# Mutating a nanobody against a class IV aminotransferase

The target is a class IV aminotransferase from Paenibacillus larvae, possibly a single domain of it.

Target sequence: MNRRGKSLQLLKLPRNTPEGLARYKSLHYMNTILGKKEMSQYPWARNAEGLMLTEEGYIAEGLVNNIFFILDGTCHTPSADTGILTGITRRFVMNLAEQAGMNVCEGLYTWHDLLEAEEILITNSIQGIVPIIRLYLPTGECHMVSAGDAGIMTKQLQKMYHQQTGSE

Starting nanobody binder, numbered sequentially along the chain: QVQLVESGGGLVQAGGSLRLSCGASGTSGTFDYNGWYRQASGKQRELVASIYPKGRTQYADSVKGRFTISRDNAKNTVYLQMNSLKPEDTAVYYCKAAIKENGRSYAYWGQGTQVTVSS

Predicted starting complex, target first:
Amino acid sequence: MNRRGKSLQLLKLPRNTPEGLARYKSLHYMNTILGKKEMSQYPWARNAEGLMLTEEGYIAEGLVNNIFFILDGTCHTPSADTGILTGITRRFVMNLAEQAGMNVCEGLYTWHDLLEAEEILITNSIQGIVPIIRLYLPTGECHMVSAGDAGIMTKQLQKMYHQQTGSE
Amino acid sequence: QVQLVESGGGLVQAGGSLRLSCGASGTSGTFDYNGWYRQASGKQRELVASIYPKGRTQYADSVKGRFTISRDNAKNTVYLQMNSLKPEDTAVYYCKAAIKENGRSYAYWGQGTQVTVSS
């Protein structure tokens, strides 16, 4: 369904790292509201997903999704040390990447790592796998991923995701 | 104004080879990414080969082992060597490029070149 891809908008607002599951749910809801409010300040990013960094400047997760990037045959995703919710869909996509022959690494990554990525994707249980084809700074500066289309490995993962879940 | 122009298409018998070229003009920028796409009659356009800024390549399964993408940065030209061609490779082939100039990248499409593989 989301075959064309989306943009990713870097937000100025850092995410709060919750302590415990109950606080995660409350803080996640509030972070999503505040993040979506900041997104409205960026007219170029109407159809973008927001990305909050940790206070230390590492990428973690989008407002409603996990993030992955592909570089040199390795599929990278932020580790649990960034305070993300490590859900079933994230693990499923990691397994798909391994099945596709990629190394899978969890780590501490920066915005600069996304700028060097060959392919970027986001995922959640509702949208499945969605390519990221543009990156926006709060200034409106735009960086193209590939040539603004979903990459080959992302399309392969989308196909595998659809085949194993029956979704499109 | 930037223009991408494909060349090297034509009619070839199954099992034959063709080399497509795509040159950029009207820019002092450099290629950030190049992709070759194809569109067969009545089908959606599909990405078949990519070359990334640092030179790593990736291929769709349908062409892996038969097609090779390469780039000559000094000439701002990208190539697609197509070997062991099959009738199902018949399509219009399009070059797409991301070109970086003054810190910004923009995407451009070529107009396409026809490849016809006869049995």

All structures and binding outcomes here are computed predictions rather than measurements.

## Step 1

Is Tyr52Arg + Ser105Ala + Ala107Phe affinity-enhancing, affinity-reducing or neutral? It is predicted to be strongly affinity-reducing, so the starting design remains the incumbent, the best so far.

In the binder's CDR2, Tyr52 packs against target Glu118 and hydrogen-bonds to Glu119. In CDR3, Ser105 grazes target Met144, while Ala107 rests on Met144 and Ala147. The variant has no reliable placement. Losing the ring or crowding position 107 could be responsible, but the mutations cannot be separated.

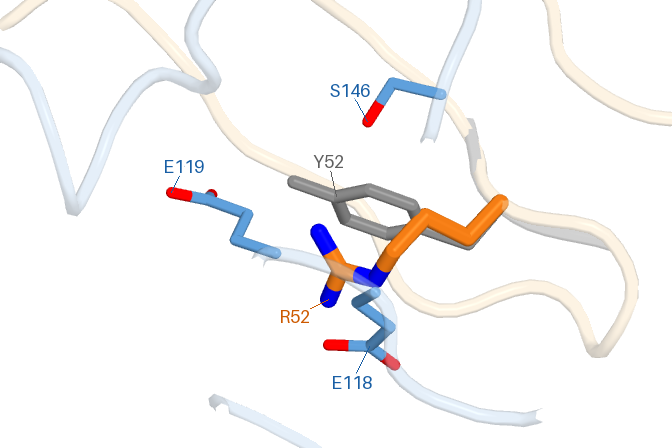
Tyr52Arg, overlaid on the incumbent's pose near Glu118, Glu119 and Ser146, with the old side chain gray, the new one orange and target residues blue. The close-ups each come from a single predicted structure, whose polar contacts are dashed; the text counts only contacts that most of the models share.

## Step 2

Does Ser50Phe damage the interface? Yes, predicted binding suffers badly, and the incumbent stays.

The binder's Ser50, in CDR2, only brushes Ile152 on a target helix. Phenylalanine might seem a natural partner for isoleucine, yet no convincing complex emerges. There may be too little room for a ring.

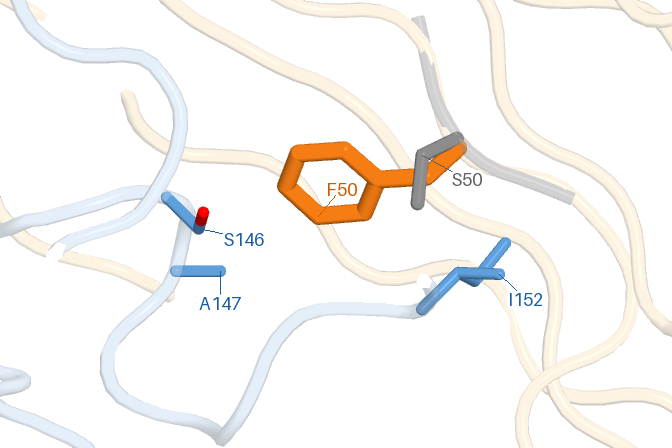
Ser50Phe, overlaid on the incumbent's pose near target Ser146, Ala147 and Ile152.

## Step 3

How does Tyr52His look for binding? Very poor: predicted binding deteriorates sharply, and the mutation is dropped.

This time binder position 52 changes alone, and that is enough to leave the pose uncertain. Histidine is aromatic and polar but shorter than tyrosine, so it probably cannot both cover target Glu118 and reach Glu119.

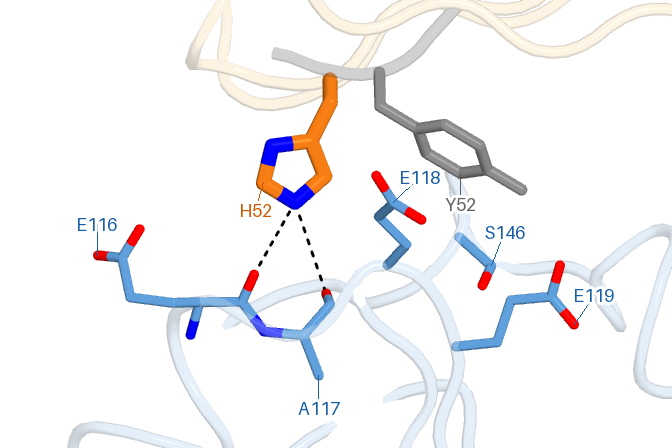
Tyr52His with target Glu116, Glu118 and Glu119.

## Step 4

Is Tyr106Glu a gain-of-binding variant? No, it is predicted to be about neutral, and the incumbent is unchanged.

The binder's Tyr106, in CDR3, makes only glancing contact with target Met144. Glutamate grazes Met144 and Arg134 without forming a salt bridge, while binder Lys96 stops packing against target Asp149. Tolerance of so different a side chain suggests a peripheral position.

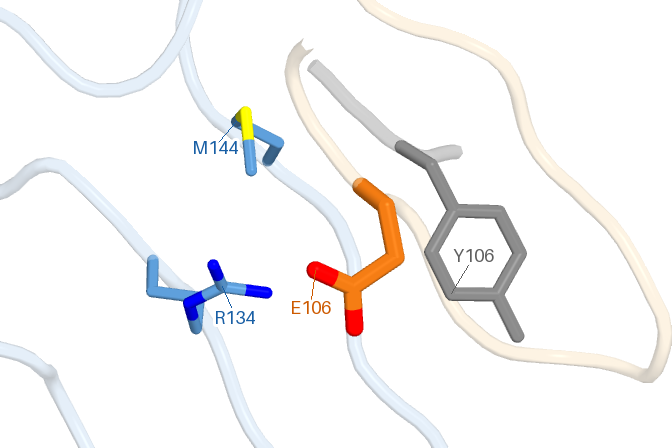
Tyr106Glu with target Arg134 and Met144.

## Step 5

What does Tyr52Thr + Gln58Asn + Ile99Arg do to complex formation? It is predicted to be strongly disfavoured, and none of these mutations is kept.

Besides removing the binder's Tyr52 ring, this variant shortens Gln58, a CDR2 residue lying against target Ile152 and Met153. Ile99, in CDR3, has no lasting contact to lose. No dependable pose remains, and the shorter CDR2 side chains are plausible but unproven causes.

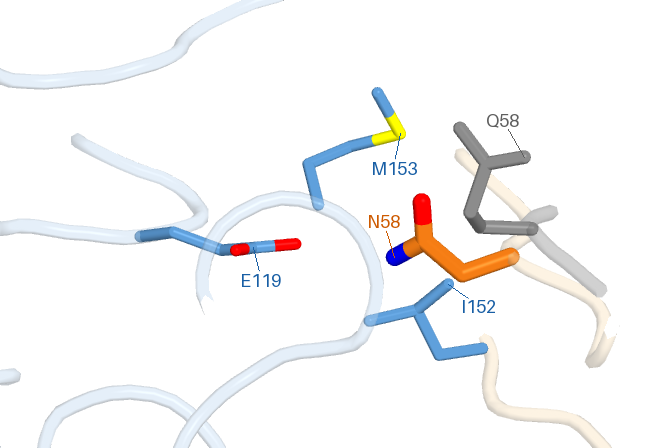
Gln58Asn, overlaid on the incumbent's pose near target Glu119, Ile152 and Met153.

## Step 6

Is Ala98Phe bad news for binding? Yes, the prediction is much worse, so the incumbent stands.

The binder's Ala98, in CDR3, sits against Ala147 in a target loop. With phenylalanine, the binder cannot be placed with confidence. Two alanines allow a close approach, which a bulky ring probably obstructs.

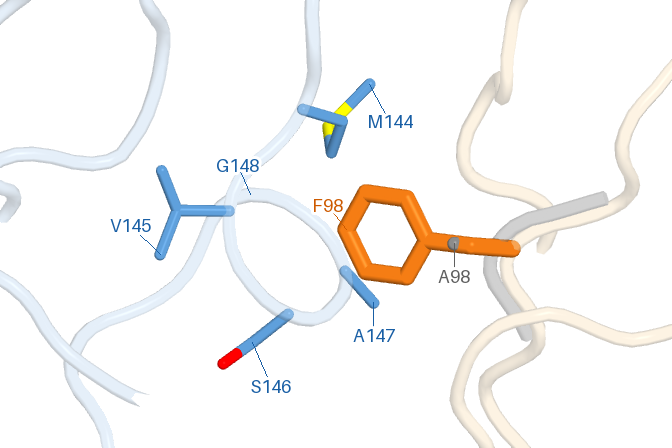
Ala98Phe, overlaid on the incumbent's pose near target Met144 through Gly148.

## Step 7

Does Tyr33Leu + Tyr52Trp + Tyr106Asn enhance affinity, reduce it or leave it alone? Predicted affinity falls steeply, and the variant is set aside.

The binder's Tyr33, in CDR1, packs against target Ser146 and Ala147. Leucine removes that ring, while tryptophan at 52 lacks tyrosine's hydroxyl for target Glu119. Either could explain the unresolved pose. Position 106 is a weaker suspect, having tolerated glutamate.

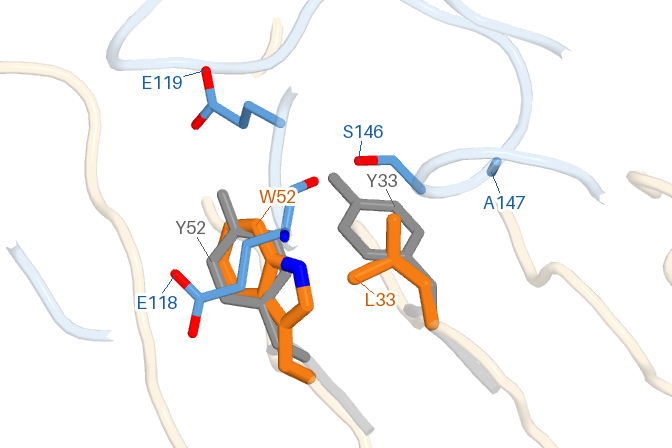
Tyr33Leu + Tyr52Trp, overlaid on the incumbent's pose near target Glu118, Glu119, Ser146 and Ala147.

## Step 8

Does Tyr59Arg harm the interface? No, it is predicted to benefit binding, and this variant becomes the incumbent.

Old and new side chains at this CDR2 position both just skim target Ile152. Elsewhere, binder Tyr52 gains packing against target Glu119. Added positive charge may suit this acidic surface, but Arg59 forms no salt bridge, and its own contacts do not explain the gain.

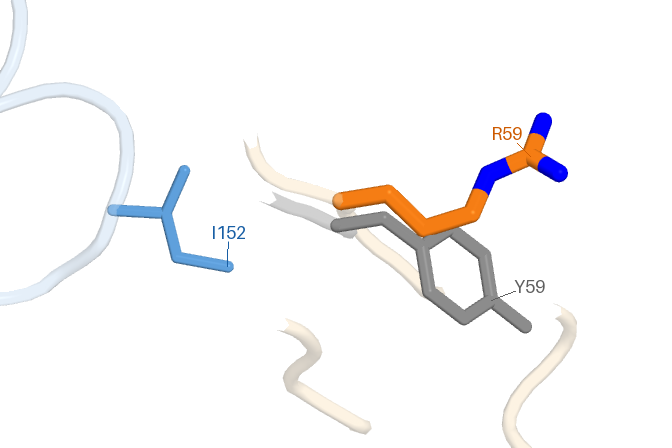
Tyr59Arg with target Ile152.

## Step 9

What is the binding outlook for Ser50Val + Tyr52Ser? Predicted binding deteriorates greatly, and the incumbent holds.

Valine adds a branched side chain beside target Ile152. Serine at binder position 52 keeps a hydroxyl but lacks the ring that lies on target Glu118 and Glu119. The pose becomes uncertain, as with every earlier Tyr52 replacement, though valine may share the blame.

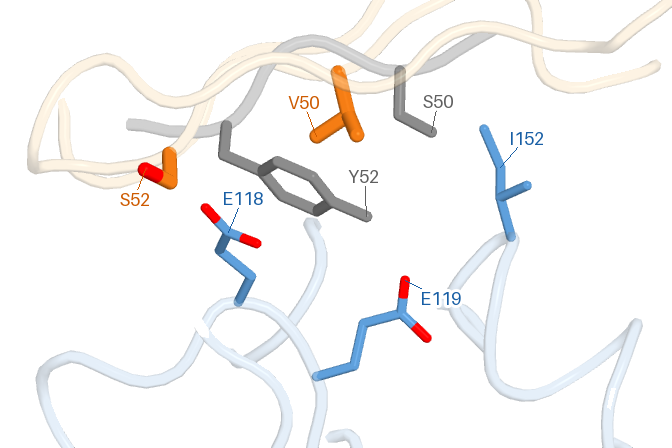
Ser50Val + Tyr52Ser with target Glu118, Glu119 and Ile152.

## Step 10

Does Tyr33Lys + Tyr52Lys gain binding? No, it is predicted to lose a great deal, and both mutations are discarded.

The binder trades its rings against target Ser146, Ala147, Glu118 and Glu119 for flexible, positive chains, and no credible complex results. Charge complementarity apparently cannot replace the packing of these tyrosines.

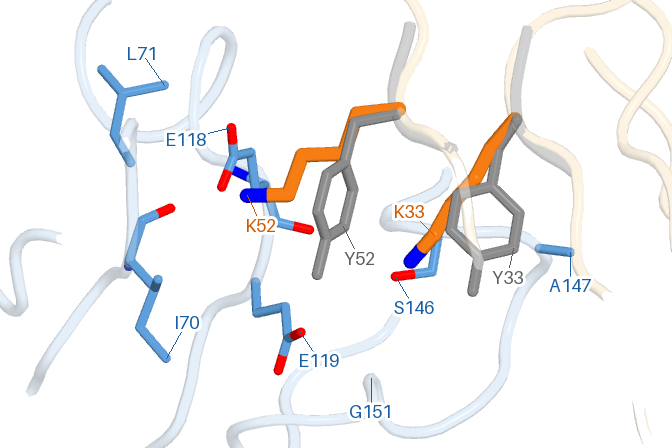
Tyr33Lys + Tyr52Lys, overlaid on the incumbent's pose near target Glu118, Glu119, Ser146 and Ala147.

## Step 11

How does Lys96Arg affect complex formation? It is predicted to favour it, and Arg96 joins Arg59 in the incumbent.

The binder's Lys96, in CDR3, packs against target Ala147, hydrogen-bonds to its backbone and forms a salt bridge with Asp149. Arginine retains these interactions, although it no longer packs on Asp149, and binder Tyr52 loses its packing on target Glu119. The guanidinium group may offer better hydrogen-bond geometry, but no new contact accounts for the improvement.

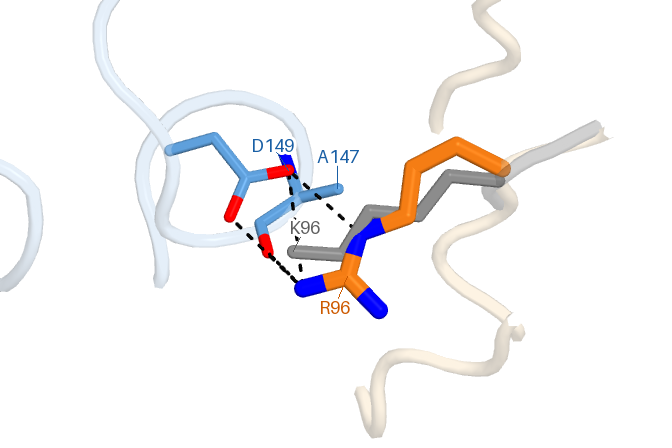
Lys96Arg with target Ala147 and Asp149.

## Step 12

Is Tyr33Val bad news for the binder? Yes, predicted binding is far worse, and Tyr33 stays.

Valine still touches target Ser146 and Ala147, but CDR3's contacts shift. Binder Arg104 and Ser105 gain packing on target Cys142 and Met144, respectively, while Arg96 loses its salt bridge to Asp149 and Ala107 leaves Met144 and Ala147. A ring at 33 may help position the neighbouring loop.

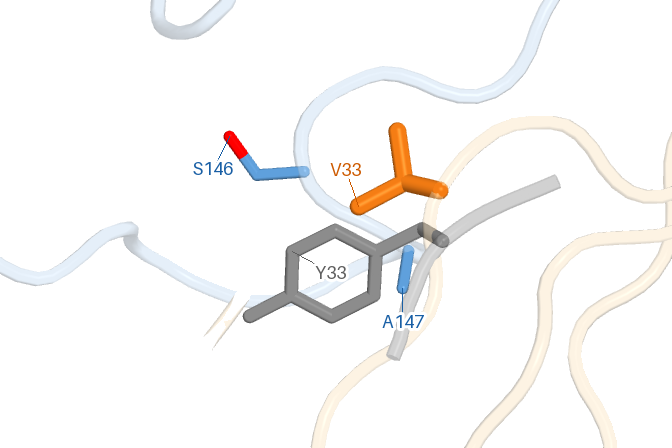
Tyr33Val with target Ser146 and Ala147.

## Step 13

Is Tyr33His + Gly103Glu likely to raise affinity, lower it or be neutral? It is predicted to raise it, and both mutations enter the incumbent.

Binder His33 keeps the packing on target Ser146 and Ala147, extends it to Glu118 and Val145, and hydrogen-bonds to the Ser146 backbone. In CDR3, Gly103 has no steady contact, whereas Glu103 hydrogen-bonds through its own backbone to target His143.

Binder Arg96 gains a hydrogen bond to the target's Gly148 backbone but loses the Asp149 salt bridge. Tyr52 packs on Glu119 again, Ala98 moves from Ala147 to Met144, and Ala107 also leaves Ala147. A compact polar ring seems to suit position 33, although neither mutation is tested alone.

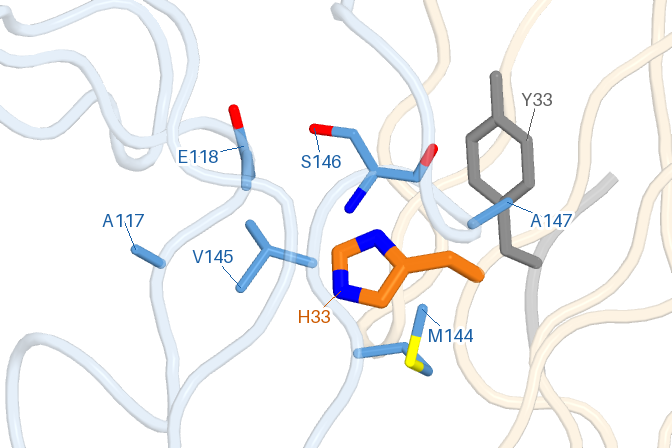
Tyr33His with target Glu118, Val145, Ser146 and Ala147.

## Step 14

Does Ser50Lys + Arg56Gln + Arg96Phe hurt the interface? Yes, binding is expected to suffer severely, and the incumbent is retained.

The binder's Arg56, in CDR2, packs against target Asp72 and Glu118 and forms a salt bridge with the latter, which neutral glutamine cannot do. Phenylalanine cannot reproduce Arg96's hydrogen bonds to the target's Ala147 and Gly148 backbone, and lysine may crowd position 50. Any of these could explain why no trustworthy pose appears.

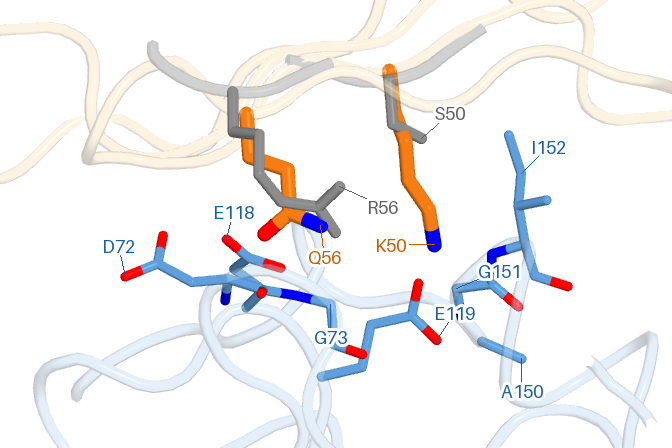
Ser50Lys + Arg56Gln, overlaid on the incumbent's pose near target Asp72, Glu118, Glu119 and Ile152.

## Step 15

How does Asn34Val + Arg104Ser + Ala107Ser look for binding? Promising: predicted binding improves, and this variant becomes the incumbent.

In the binder's CDR1, Asn34 has no steady contact, while Val34 brushes target Ala147. In CDR3, Ser104 exchanges arginine's packing on target Glu141 for a hydrogen bond to the Cys142 backbone. Ser107 keeps alanine's contact with Met144 and adds a hydrogen bond to the Ala147 backbone.

Binder Arg56 gains a salt bridge to target Asp72, and Arg96 packs on Gly148 and recovers its bridge to Asp149. His33 loses its hydrogen bond to Ser146. Small hydroxyl side chains plausibly suit the exposed target backbone, but credit belongs to the set.

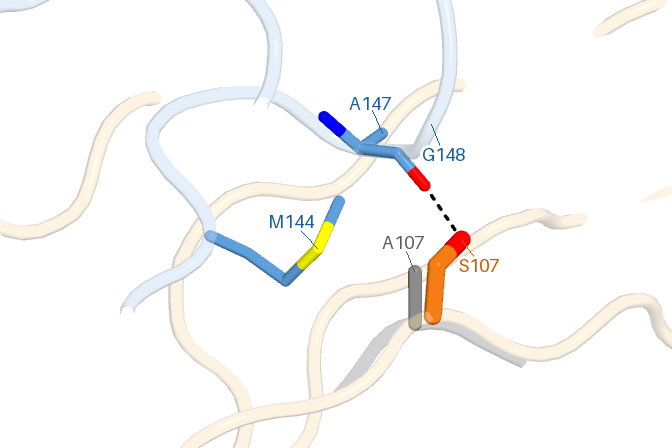
Ala107Ser with target Met144, Ala147 and Gly148.

## The resulting design

The best design overall carries Tyr33His + Asn34Val + Tyr59Arg + Lys96Arg + Gly103Glu + Arg104Ser + Ala107Ser. Its predicted binding is far better than the starting design's, with a confidently modelled interface.

Final sequence: QVQLVESGGGLVQAGGSLRLSCGASGTSGTFDHVGWYRQASGKQRELVASIYPKGRTQRADSVKGRFTISRDNAKNTVYLQMNSLKPEDTAVYYCRAAIKENESSYSYWGQGTQVTVSS

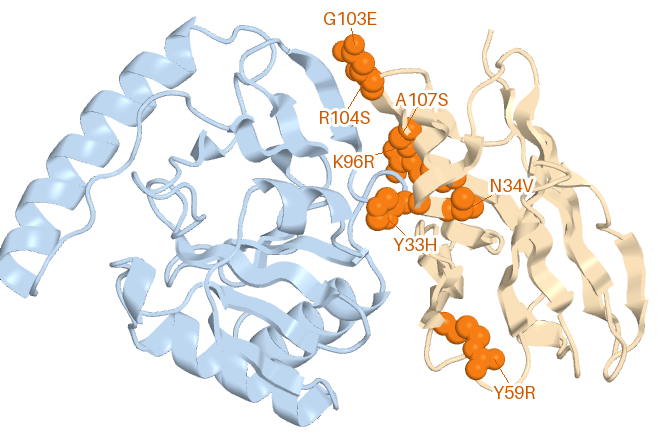
The final complex, with the target pale blue, the binder pale orange and side chains that differ from the start as orange spheres.

## What this target wants from a binder

At the target's acidic patch, the predictions favour binder Tyr52 against Glu118 and Glu119, flanked by positive side chains: Lys54 pairs with Glu116, and Arg56 with Asp72 and Glu118. Binder Leu47 and Gln58 cover the target helix around Ile152, though neither is tested alone.

Along the target's 144–149 stretch, they favour a polar ring at binder position 33, arginine at 96 and small residues at 98 and 107. Arg96 and framework Tyr37 both engage target Asp149, while binder serines 104, 105 and 107 hydrogen-bond to the target backbone. Arg59 is also favoured, for unclear reasons. Glu103 ends up near the like-charged target Glu141, so its value is uncertain.

The predictions argue against enlarging binder Ser50 or Ala98, removing the ring at 33, or replacing Tyr52. Every variant doing so fares far worse, although many carry other mutations too.